Q: What surface of the target does this nanobody cover?

A: It lies across several strands and neighbouring loops of a carboxypeptidase regulatory-like domain-containing protein from Bythopirellula, a surface mixing hydrophobic, polar and charged side chains. All structures and binding changes here are computed, and none has been checked by measurement.

Q: Here is the target: MVAAILTASCGGCGSSDRSVVTGHVIRADGSPLALARVIAVSSDGDKTAYASTDTDGSYEITLGSEARGIPPGTYSVYLIEDRGVEEGKMKRTIAKKYTDPNTSGLSIDVVAGESKVFDITTDPP

And the starting nanobody: QVQLVESGGGLVQAGGSLRLSCAASGFIFSNNIMYWYRQAPGKEREWVAAIYPGGDGAEYADSVKGRFTISRDNAKNTVYLQMNSLKPEDTAVYYCYVLLPDGYWGQGTQVTVSA

Predicted structure:
Amino acid sequence: MVAAILTASCGGCGSSDRSVVTGHVIRADGSPLALARVIAVSSDGDKTAYASTDTDGSYEITLGSEARGIPPGTYSVYLIEDRGVEEGKMKRTIAKKYTDPNTSGLSIDVVAGESKVFDITTDPP
Amino acid sequence: QVQLVESGGGLVQAGGSLRLSCAASGFIFSNNIMYWYRQAPGKEREWVAAIYPGGDGAEYADSVKGRFTISRDNAKNTVYLQMNSLKPEDTAVYYCYVLLPDGYWGQGTQVTVSA
């Protein structure tokens, strides 16, 4: 049997197969979702990649202290409005569904060696 | 391993200034919001300031607005807190903080403001 051919394909052990994922998170009213986190969980649950959004809503997802980019695969994405400010004074500004990878409806397919722009427009709460 | 190391604390008279630094390693510094918190004796740790990844935007607690300035140098993986017009109520241990999947704290640096 030739099952060994499948194992001879290039493994994702180096940074050359990673892809840079960037984008903007914008609310329905056109304002940027700043001071938030974009979190991507691989379909097998093994990897969690993340970024903070900047003042214009821009972000670049990375995997911990590793080099730029994330490995190929399908990722479920969710958003958390960062609460580094005083607790209890922050109202949600995006729909609750975005706070859970299983309800967000946001997904990225990452293909090796191809940079990706993933722009998100959020529904109001 | 994520490390945050604060420095620049000390004893200063009211009305004085100090500049704190936090050297960061173990994560992609330029992609993440950085925070300063402080904890006064007998009180809970409280947020002081946050700086956006690009360094062009910042947020401040009401108690420090106009007196403190947060900044960052992404080439040196360092966040700063310039504290001016210090008051005795600013006396606290100041902590650098980052929220990745998990939260990470520095060891803190003591700031003491005498009347």
């Amino acid at each position: 049997m030739v099952a060994a051919i499948l194992t001879a394909s290039c493994g994702g052990c180096g940074s050359s197969d990673r892809s840079v994922v960037t984008g903007h998170v914008i609310r329905a009213d056109g304002s940027p979702l700043a001071l938030a986190r974009v979190i991507a969980v691989s379909s097998d649950g093994d990897k969690t990649a993340y970024a903070s959004t900047d003042t214009d809503g821009s972000y670049e997802i990375t995997l911990g202290s590793e080099a730029r980019g994330i490995p190929p695969g399908t990722y479920s994405v969710y958003l958390i409005e960062d609460r580094g400010v005083e607790e209890g004074k922050m109202k949600r500004t995006i729909a609750k569904k975005y706070t859970d990878p299983n309800t967000s409806g946001l997904s990225i397919d990452v293909v090796a060696g191809e940079s990706k722009v993933f722009d998100i427009t959020t529904d109001p709460p | 391993q994520v490390q945050l190391v604060e420095s620049g604390g000390g004893l200063v008279q009211a009305g004085g200034s100090l500049r704190l630094s936090c050297a960061a390693s173990g994560f992609i510094f330029s992609n993440n919001i950085m925070y300063w918190y402080r904890q006064a004796p007998g009180k809970e740790r409280e947020w002081v300031a946050a700086i956006y990844p690009g360094g062009d935007g910042a947020e401040y607690a009401d108690s420090v607005k106009g007196r403190f300035t947060i900044s960052r140098d992404n080439a040196k993986n360092t966040v700063y807190l310039q504290m001016n017009s210090l008051k005795p109520e600013d006396t606290a241990v100041y902590y650098c903080y980052v929220l990745l999947p998990d939260g990470y704290w520095g060891q803190g640096t003591q700031v003491t403001v005498s009347a």

Numbering each chain sequentially, without an antibody scheme, where do they meet?

A: CDR1 reaches target Leu35, Ser52, Glu60 and Asp82. CDR2 sits over target Asp54 and Thr55, CDR3 meets target Arg37 and Tyr50, and the framework touches target Gly84 and Val85.

Q: What does Pro53Ile do in the binder's CDR2?

A: This mutant is predicted to bind much more weakly. The proline rests against target Ser52, Thr53 and Asp54, whereas the isoleucine version cannot be placed reliably. The rigid ring may help shape the loop. The starting design remains the parent sequence, on which the next substitution is made.

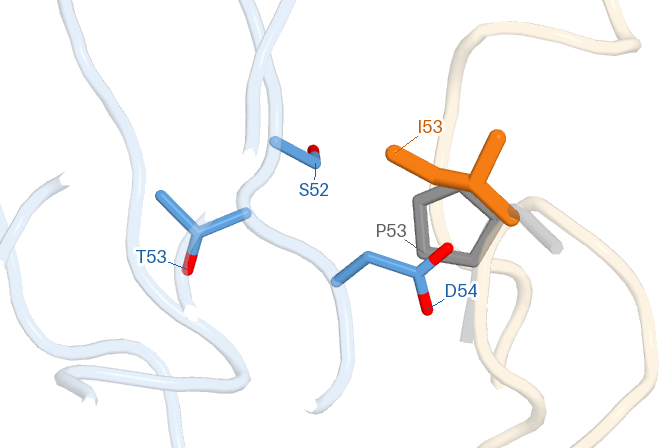
Pro53Ile beside target Ser52, Thr53 and Asp54, with the old side chain gray, the new one orange and target residues blue. Each close-up shows one of several predicted models, with close polar atoms joined by dashes; the text counts only contacts that most of the models share.

Q: And Gly54Ser, next door?

A: Predicted binding is improved. Glycine hydrogen-bonds to target Asp54 through its backbone alone. Serine keeps that bond and adds one from its hydroxyl, a good partner for a carboxylate, which probably explains the gain. Ser54 joins the parent sequence.

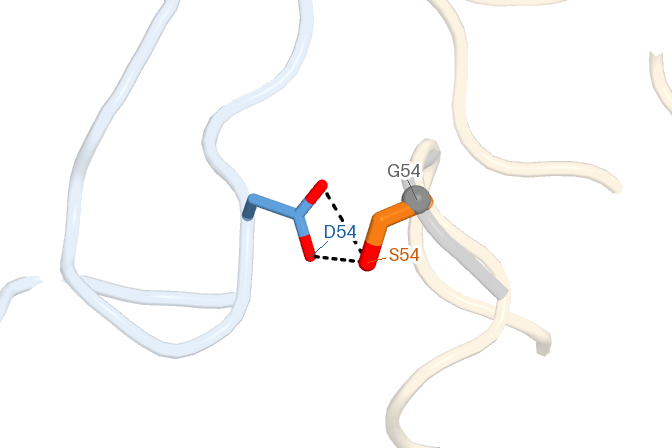
Gly54Ser beside target Asp54.

Q: What about Tyr52Thr, also in CDR2?

A: The modelled interface improves. Tyrosine lies against target Ala34, Leu35, Asp54 and Thr55. Threonine still touches Leu35 and now hydrogen-bonds to Asp54 and Thr55, suggesting that a hydroxyl close to the backbone suits this polar patch. Binder Asn31 loses its hydrogen bonds to target Ser52 and Glu60, but the substitution is carried forward.

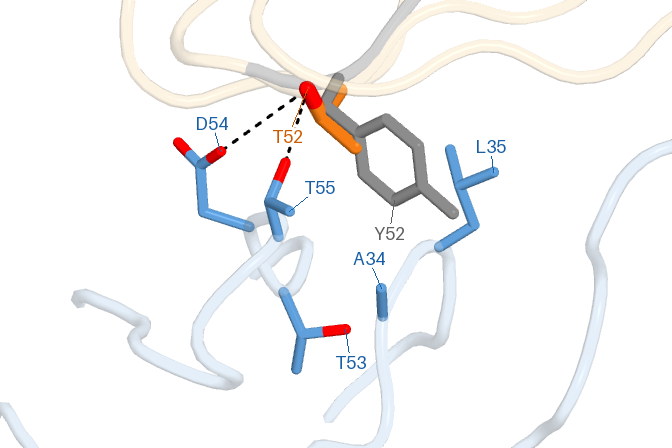
Tyr52Thr with target Ala34, Leu35, Asp54 and Thr55.

Q: How does Gly57Leu + Leu99Thr fare, spanning CDR2 and CDR3?

A: It is predicted to bind more tightly. Position 57 trades a backbone hydrogen bond to target Thr55 for packing against it. Position 99 keeps its contact with target Arg37 and adds a hydrogen bond, which leucine's side chain cannot make. CDR1 also shifts its contacts toward target Ser65. Both substitutions are kept, though their contributions cannot be separated.

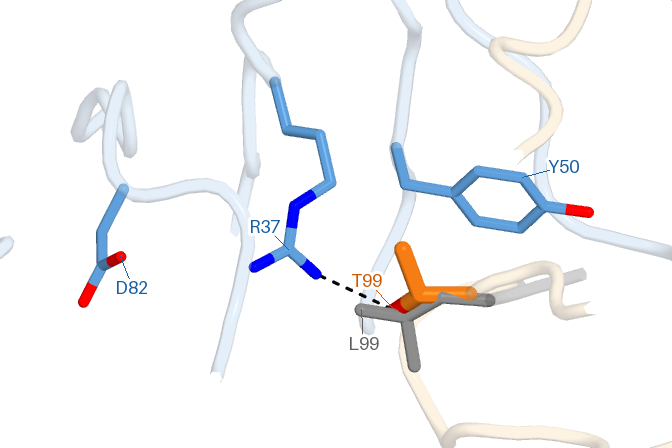
Leu99Thr among target Arg37, Tyr50 and Asp82.

Q: What happens with Phe27Leu + Thr52Val + Ser54Thr?

A: Predicted binding is reduced, so the parent sequence stays. Valine resembles threonine in shape but has no hydroxyl, and position 52 loses its hydrogen bonds to target Asp54 and Thr55. Binder Thr54 still bonds to Asp54 but no longer to Thr55. In CDR1, Leu27 gives up the contact with target Ser65. The lost polar contacts are a plausible cause.

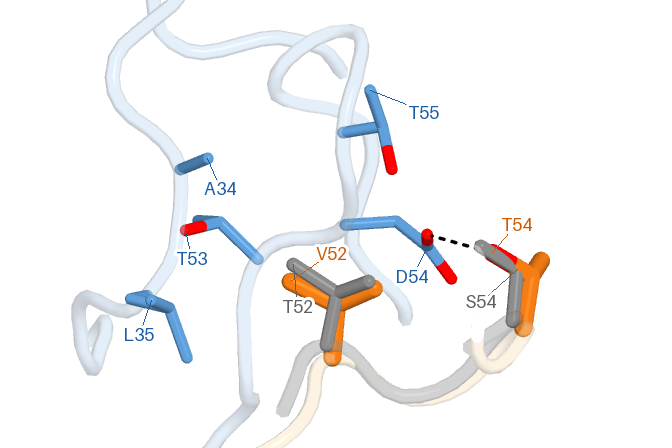
Thr52Val + Ser54Thr near target Leu35, Asp54 and Thr55.

Q: And Ala50Leu, at the start of CDR2?

A: That is predicted to be deleterious. Alanine only grazes target Leu35, while leucine presses against both Leu35 and target Arg83. However, binder residues 26 to 28 lose their hold on target Ser65. The extra bulk may shift the nanobody, buying local packing at a cost elsewhere. Alanine stays.

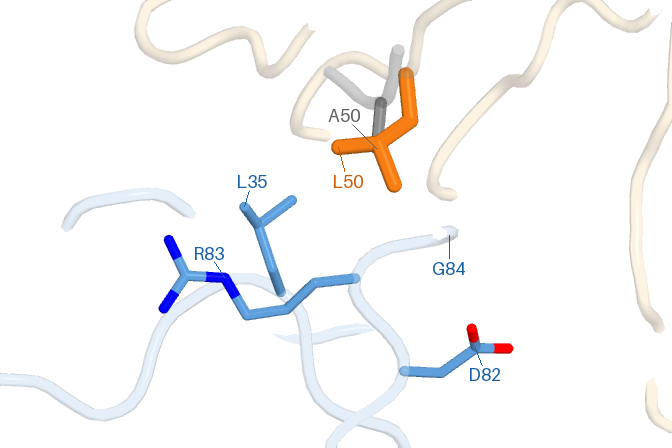
Ala50Leu with target Leu35, Asp82, Arg83 and Gly84.

Q: What of Ala50Phe + Thr52Trp?

A: The modelled interface deteriorates sharply, and the pair is dropped. No dependable binding arrangement emerges, so the new contacts are unknown. Large rings may crowd the area around target Leu35, and tryptophan removes the hydroxyl that bonds to target Asp54 and Thr55.

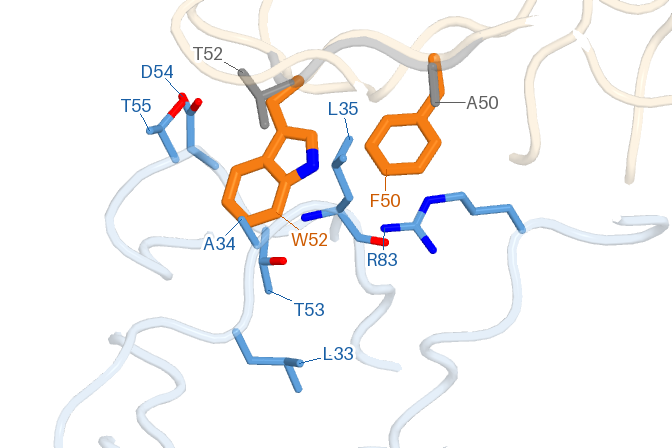
Ala50Phe + Thr52Trp laid onto the parent sequence's pose, near target Leu35, Asp54, Thr55 and Arg83.

Q: How about Ile33Gln + Thr52Asp, in CDR1 and CDR2?

A: This mutant is predicted to bind far more weakly and is set aside. Glutamine keeps isoleucine's contacts with target Leu35 and Ser52 and adds hydrogen bonds to the target backbone at Ala36 and Asp82. Aspartate still bonds to target Thr55, but puts a negative charge beside target Asp54. That repulsion is a likely cause, although the substitution is not seen alone.

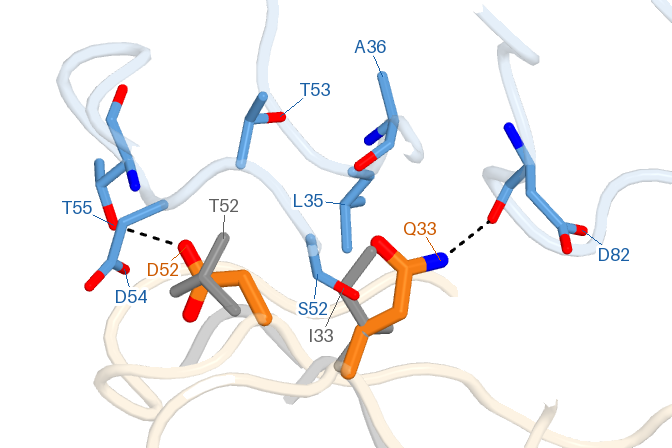
Ile33Gln + Thr52Asp with target Leu35, Ala36, Asp54, Thr55 and Asp82.

Q: And Ile33Leu + Ile51Val + Leu57Pro?

A: Predicted binding is greatly reduced, and none is retained. Local contacts change little: Leu33 loses target Ala36, Val51 still only skims target Leu35, and Pro57 still meets target Thr55. Binder Thr52, however, loses its contact with Thr55. Proline might distort CDR2, but the contacts do not fully explain so large a drop.

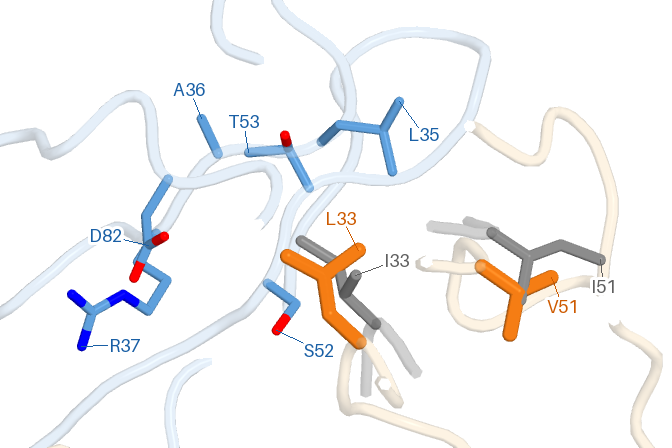
Ile33Leu + Ile51Val near target Leu35, Ala36 and Ser52.

Q: What does Asn31Lys + Ile33Asn + Pro101Val do to CDR1 and CDR3?

A: The combination is predicted to be beneficial. Where Asn31 hardly reaches the target, lysine forms a salt bridge with target Glu60. Asn33 keeps the contacts with target Leu35 and Ser52 and hydrogen-bonds to the backbone of target Ala36. Val101, which has the backbone NH that proline lacks, gains a backbone hydrogen bond to target Arg37 and touches target Thr48 as well as Tyr50.

The CDR1 contacts with target Ser65 disappear, while framework Trp47 settles against target Gly84 and Val85. All three substitutions enter the parent sequence, with the credit belonging to the set.

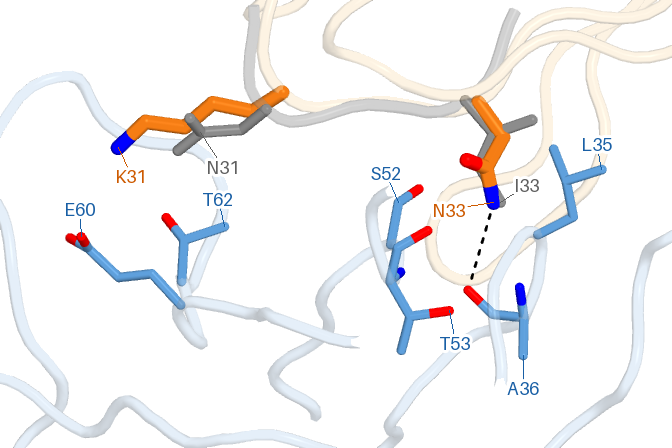
Asn31Lys + Ile33Asn with target Leu35, Ala36, Ser52 and Glu60.

Q: What if that valine changes, as in Val101Thr?

A: Predicted binding is essentially unchanged. Threonine lies against target Thr48 and Tyr50 as valine does, although the backbone hydrogen bond to target Arg37 is lost. Their shared branched shape may matter more than that bond. Valine stays.

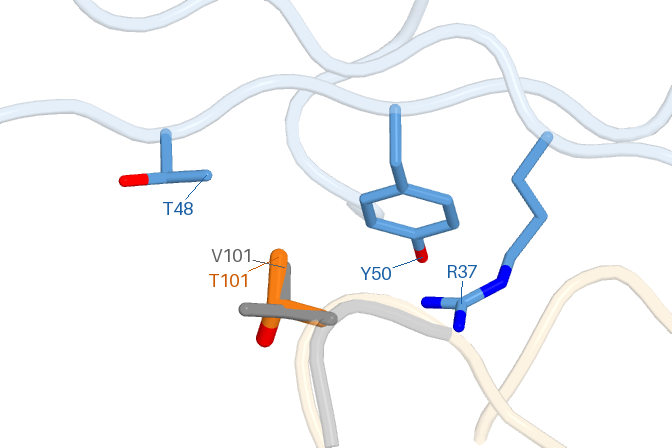
Val101Thr beside target Arg37, Thr48 and Tyr50.

Q: And Lys31Thr + Tyr35Asp + Val101Asp?

A: These are predicted to be strongly deleterious, leaving no trustworthy model of the complex, and are discarded. They remove the lysine that pairs with target Glu60, the tyrosine that bonds to the backbone of target Asp82, and the valine against target Thr48 and Tyr50. Binder Asp35 might also repel Asp82.

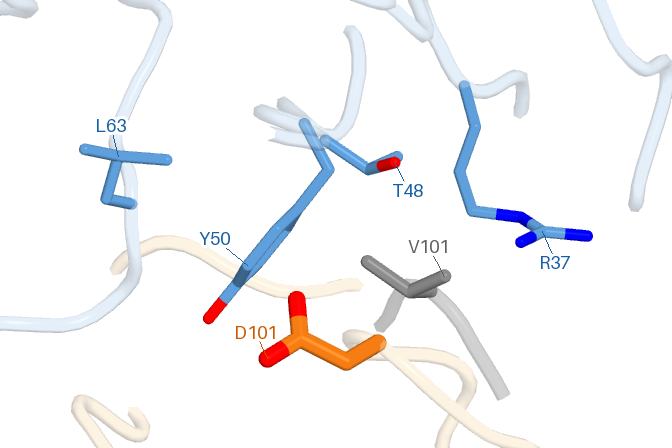
Val101Asp laid onto the parent sequence's pose, near target Arg37, Thr48 and Tyr50.

Q: How does Asn33Tyr + Ala50Leu compare?

A: It is predicted to bind much more weakly than the parent sequence, which stands. Tyrosine hydrogen-bonds to the target backbone at Leu35 and Thr53 as well as Ala36, and position 50 moves from target Leu35 to Arg83. Meanwhile binder Ser54 and Leu57 lose their bonds to target Thr55. The larger side chains may be displacing CDR2.

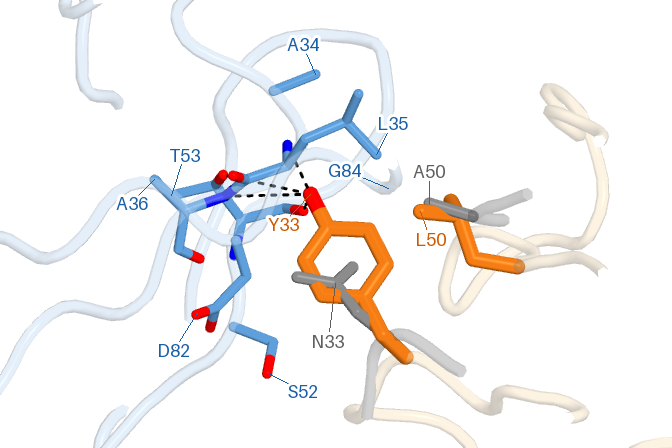
Asn33Tyr + Ala50Leu among target Leu35, Ala36, Ser52 and Thr53.

Q: What about Ile28Leu + Asn32Tyr + Leu100Ser?

A: The modelled interface deteriorates, so none is kept. In CDR1, previously marginal positions gain contacts: Leu28 meets target Glu66, and Tyr32 leans on target Tyr50 and bonds to target Thr62. In CDR3, Ser100 loses leucine's backbone bond to target Arg37 and most of its contact with Tyr50, which may outweigh those gains.

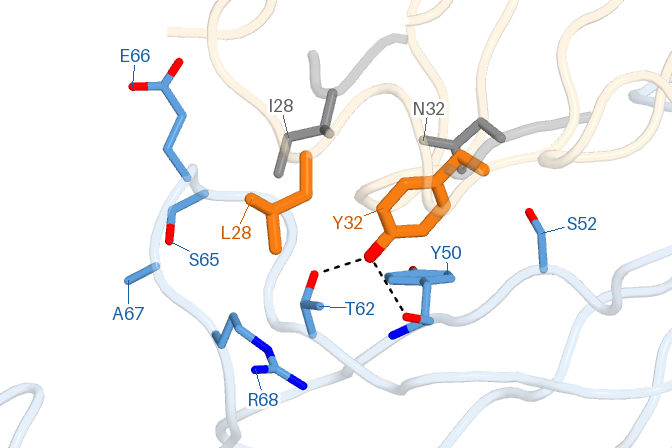
Ile28Leu + Asn32Tyr with target Tyr50, Thr62 and Glu66.

Q: And Ile28Val + Asn33Phe, both in CDR1?

A: Predicted binding is reduced, leaving the parent sequence in place. Position 28 remains at the fringe, near target Gly64 and Ser65. Phenylalanine adds packing against target Ala36 and Arg37 but cannot make asparagine's bond to the Ala36 backbone. Binder Leu57 also loses its bond to target Thr55, again suggesting that a ring at 33 disturbs CDR2.

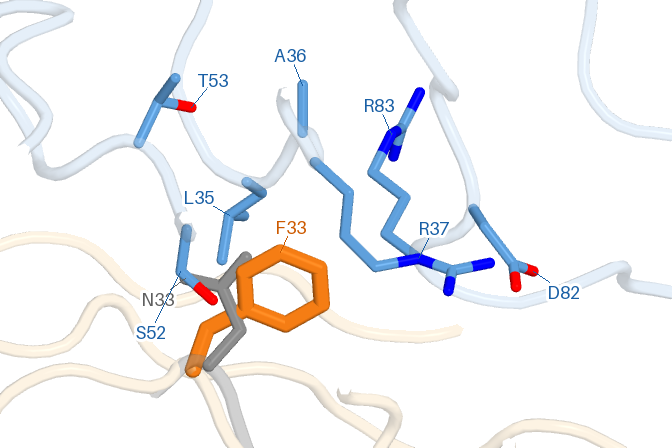
Asn33Phe near target Leu35, Ala36, Arg37 and Ser52.

Q: What does Thr52Arg do on its own?

A: It is predicted to be highly deleterious, so threonine stays. Arginine might seem a natural partner for target Asp54, but no salt bridge appears. It rests on target Leu35 and Thr55 without threonine's hydrogen bonds, and binder Asn33 and Ser54 lose theirs to target Ala36 and Thr55, respectively. It is probably too long to place its polar end usefully.

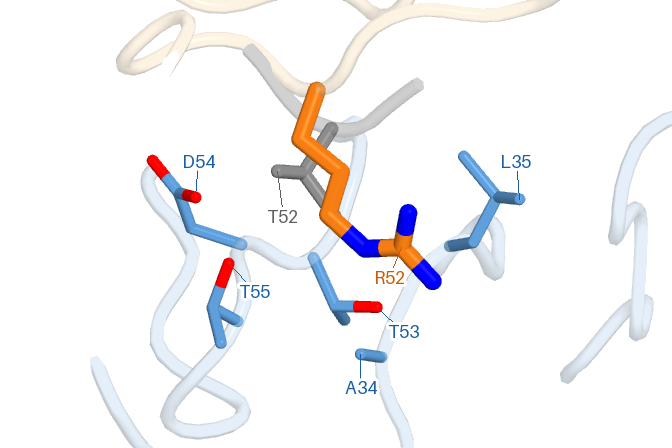
Thr52Arg with target Leu35, Asp54 and Thr55.

Q: And Asp56Glu, further along CDR2?

A: This is predicted to be neutral. Either acidic side chain touches target Thr55, and the extra length brings no new contact. Aspartate is retained.

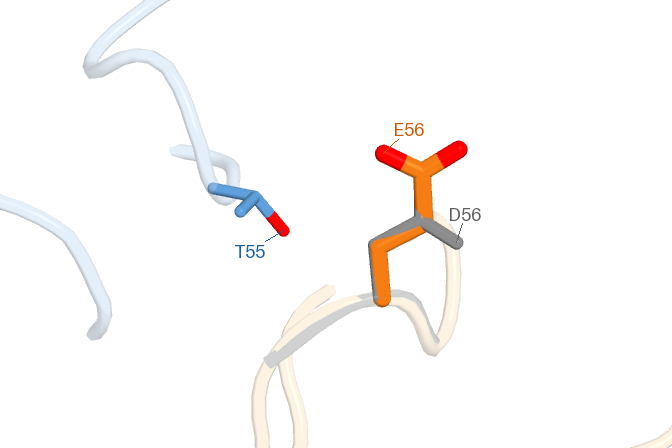
Asp56Glu beside target Thr55.

Q: Which design is best overall?

A: It carries Asn31Lys + Ile33Asn + Tyr52Thr + Gly54Ser + Gly57Leu + Leu99Thr + Pro101Val. It is predicted to bind much more tightly than the starting nanobody, with a confidently modelled interface.

Its sequence is: QVQLVESGGGLVQAGGSLRLSCAASGFIFSKNNMYWYRQAPGKEREWVAAITPSGDLAEYADSVKGRFTISRDNAKNTVYLQMNSLKPEDTAVYYCYVTLVDGYWGQGTQVTVSA

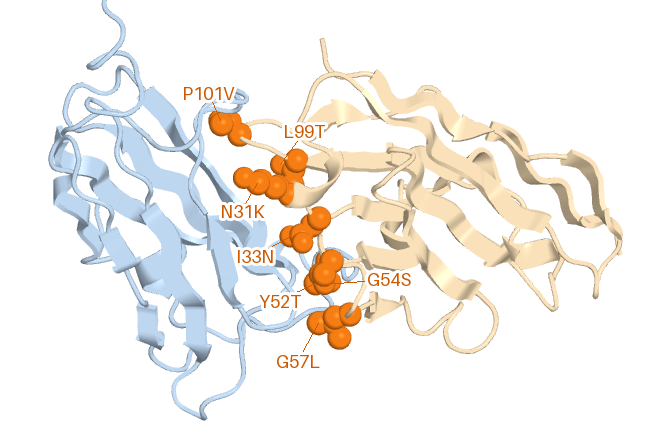
The whole final complex, with the target pale blue, the binder pale orange and side chains that differ from the start as orange spheres.

Q: So what does this target want from a binder?

A: The predictions most clearly favor small hydroxyl side chains at binder positions 52 and 54, hydrogen-bonding to target Asp54 and Thr55, with Pro53 between them. Each has support from a single substitution.

Evidence from combinations favors a positive Lys31 opposite target Glu60, a compact polar Asn33 at the backbone of target Ala36, and Tyr35 against target Asp82. In CDR3 it favors a hydroxyl at 99 for target Arg37, leucine at 100 and a small branched residue at 101 over target Tyr50. Framework Trp47 covers the target loop from Arg83 to Val85, though it is never varied.

The predictions disfavor enlarging binder Ala50, putting either charge at 52 and, in the combinations seen, placing aromatic rings at 33. On this surface, added bulk often gains contacts locally while costing hydrogen bonds elsewhere.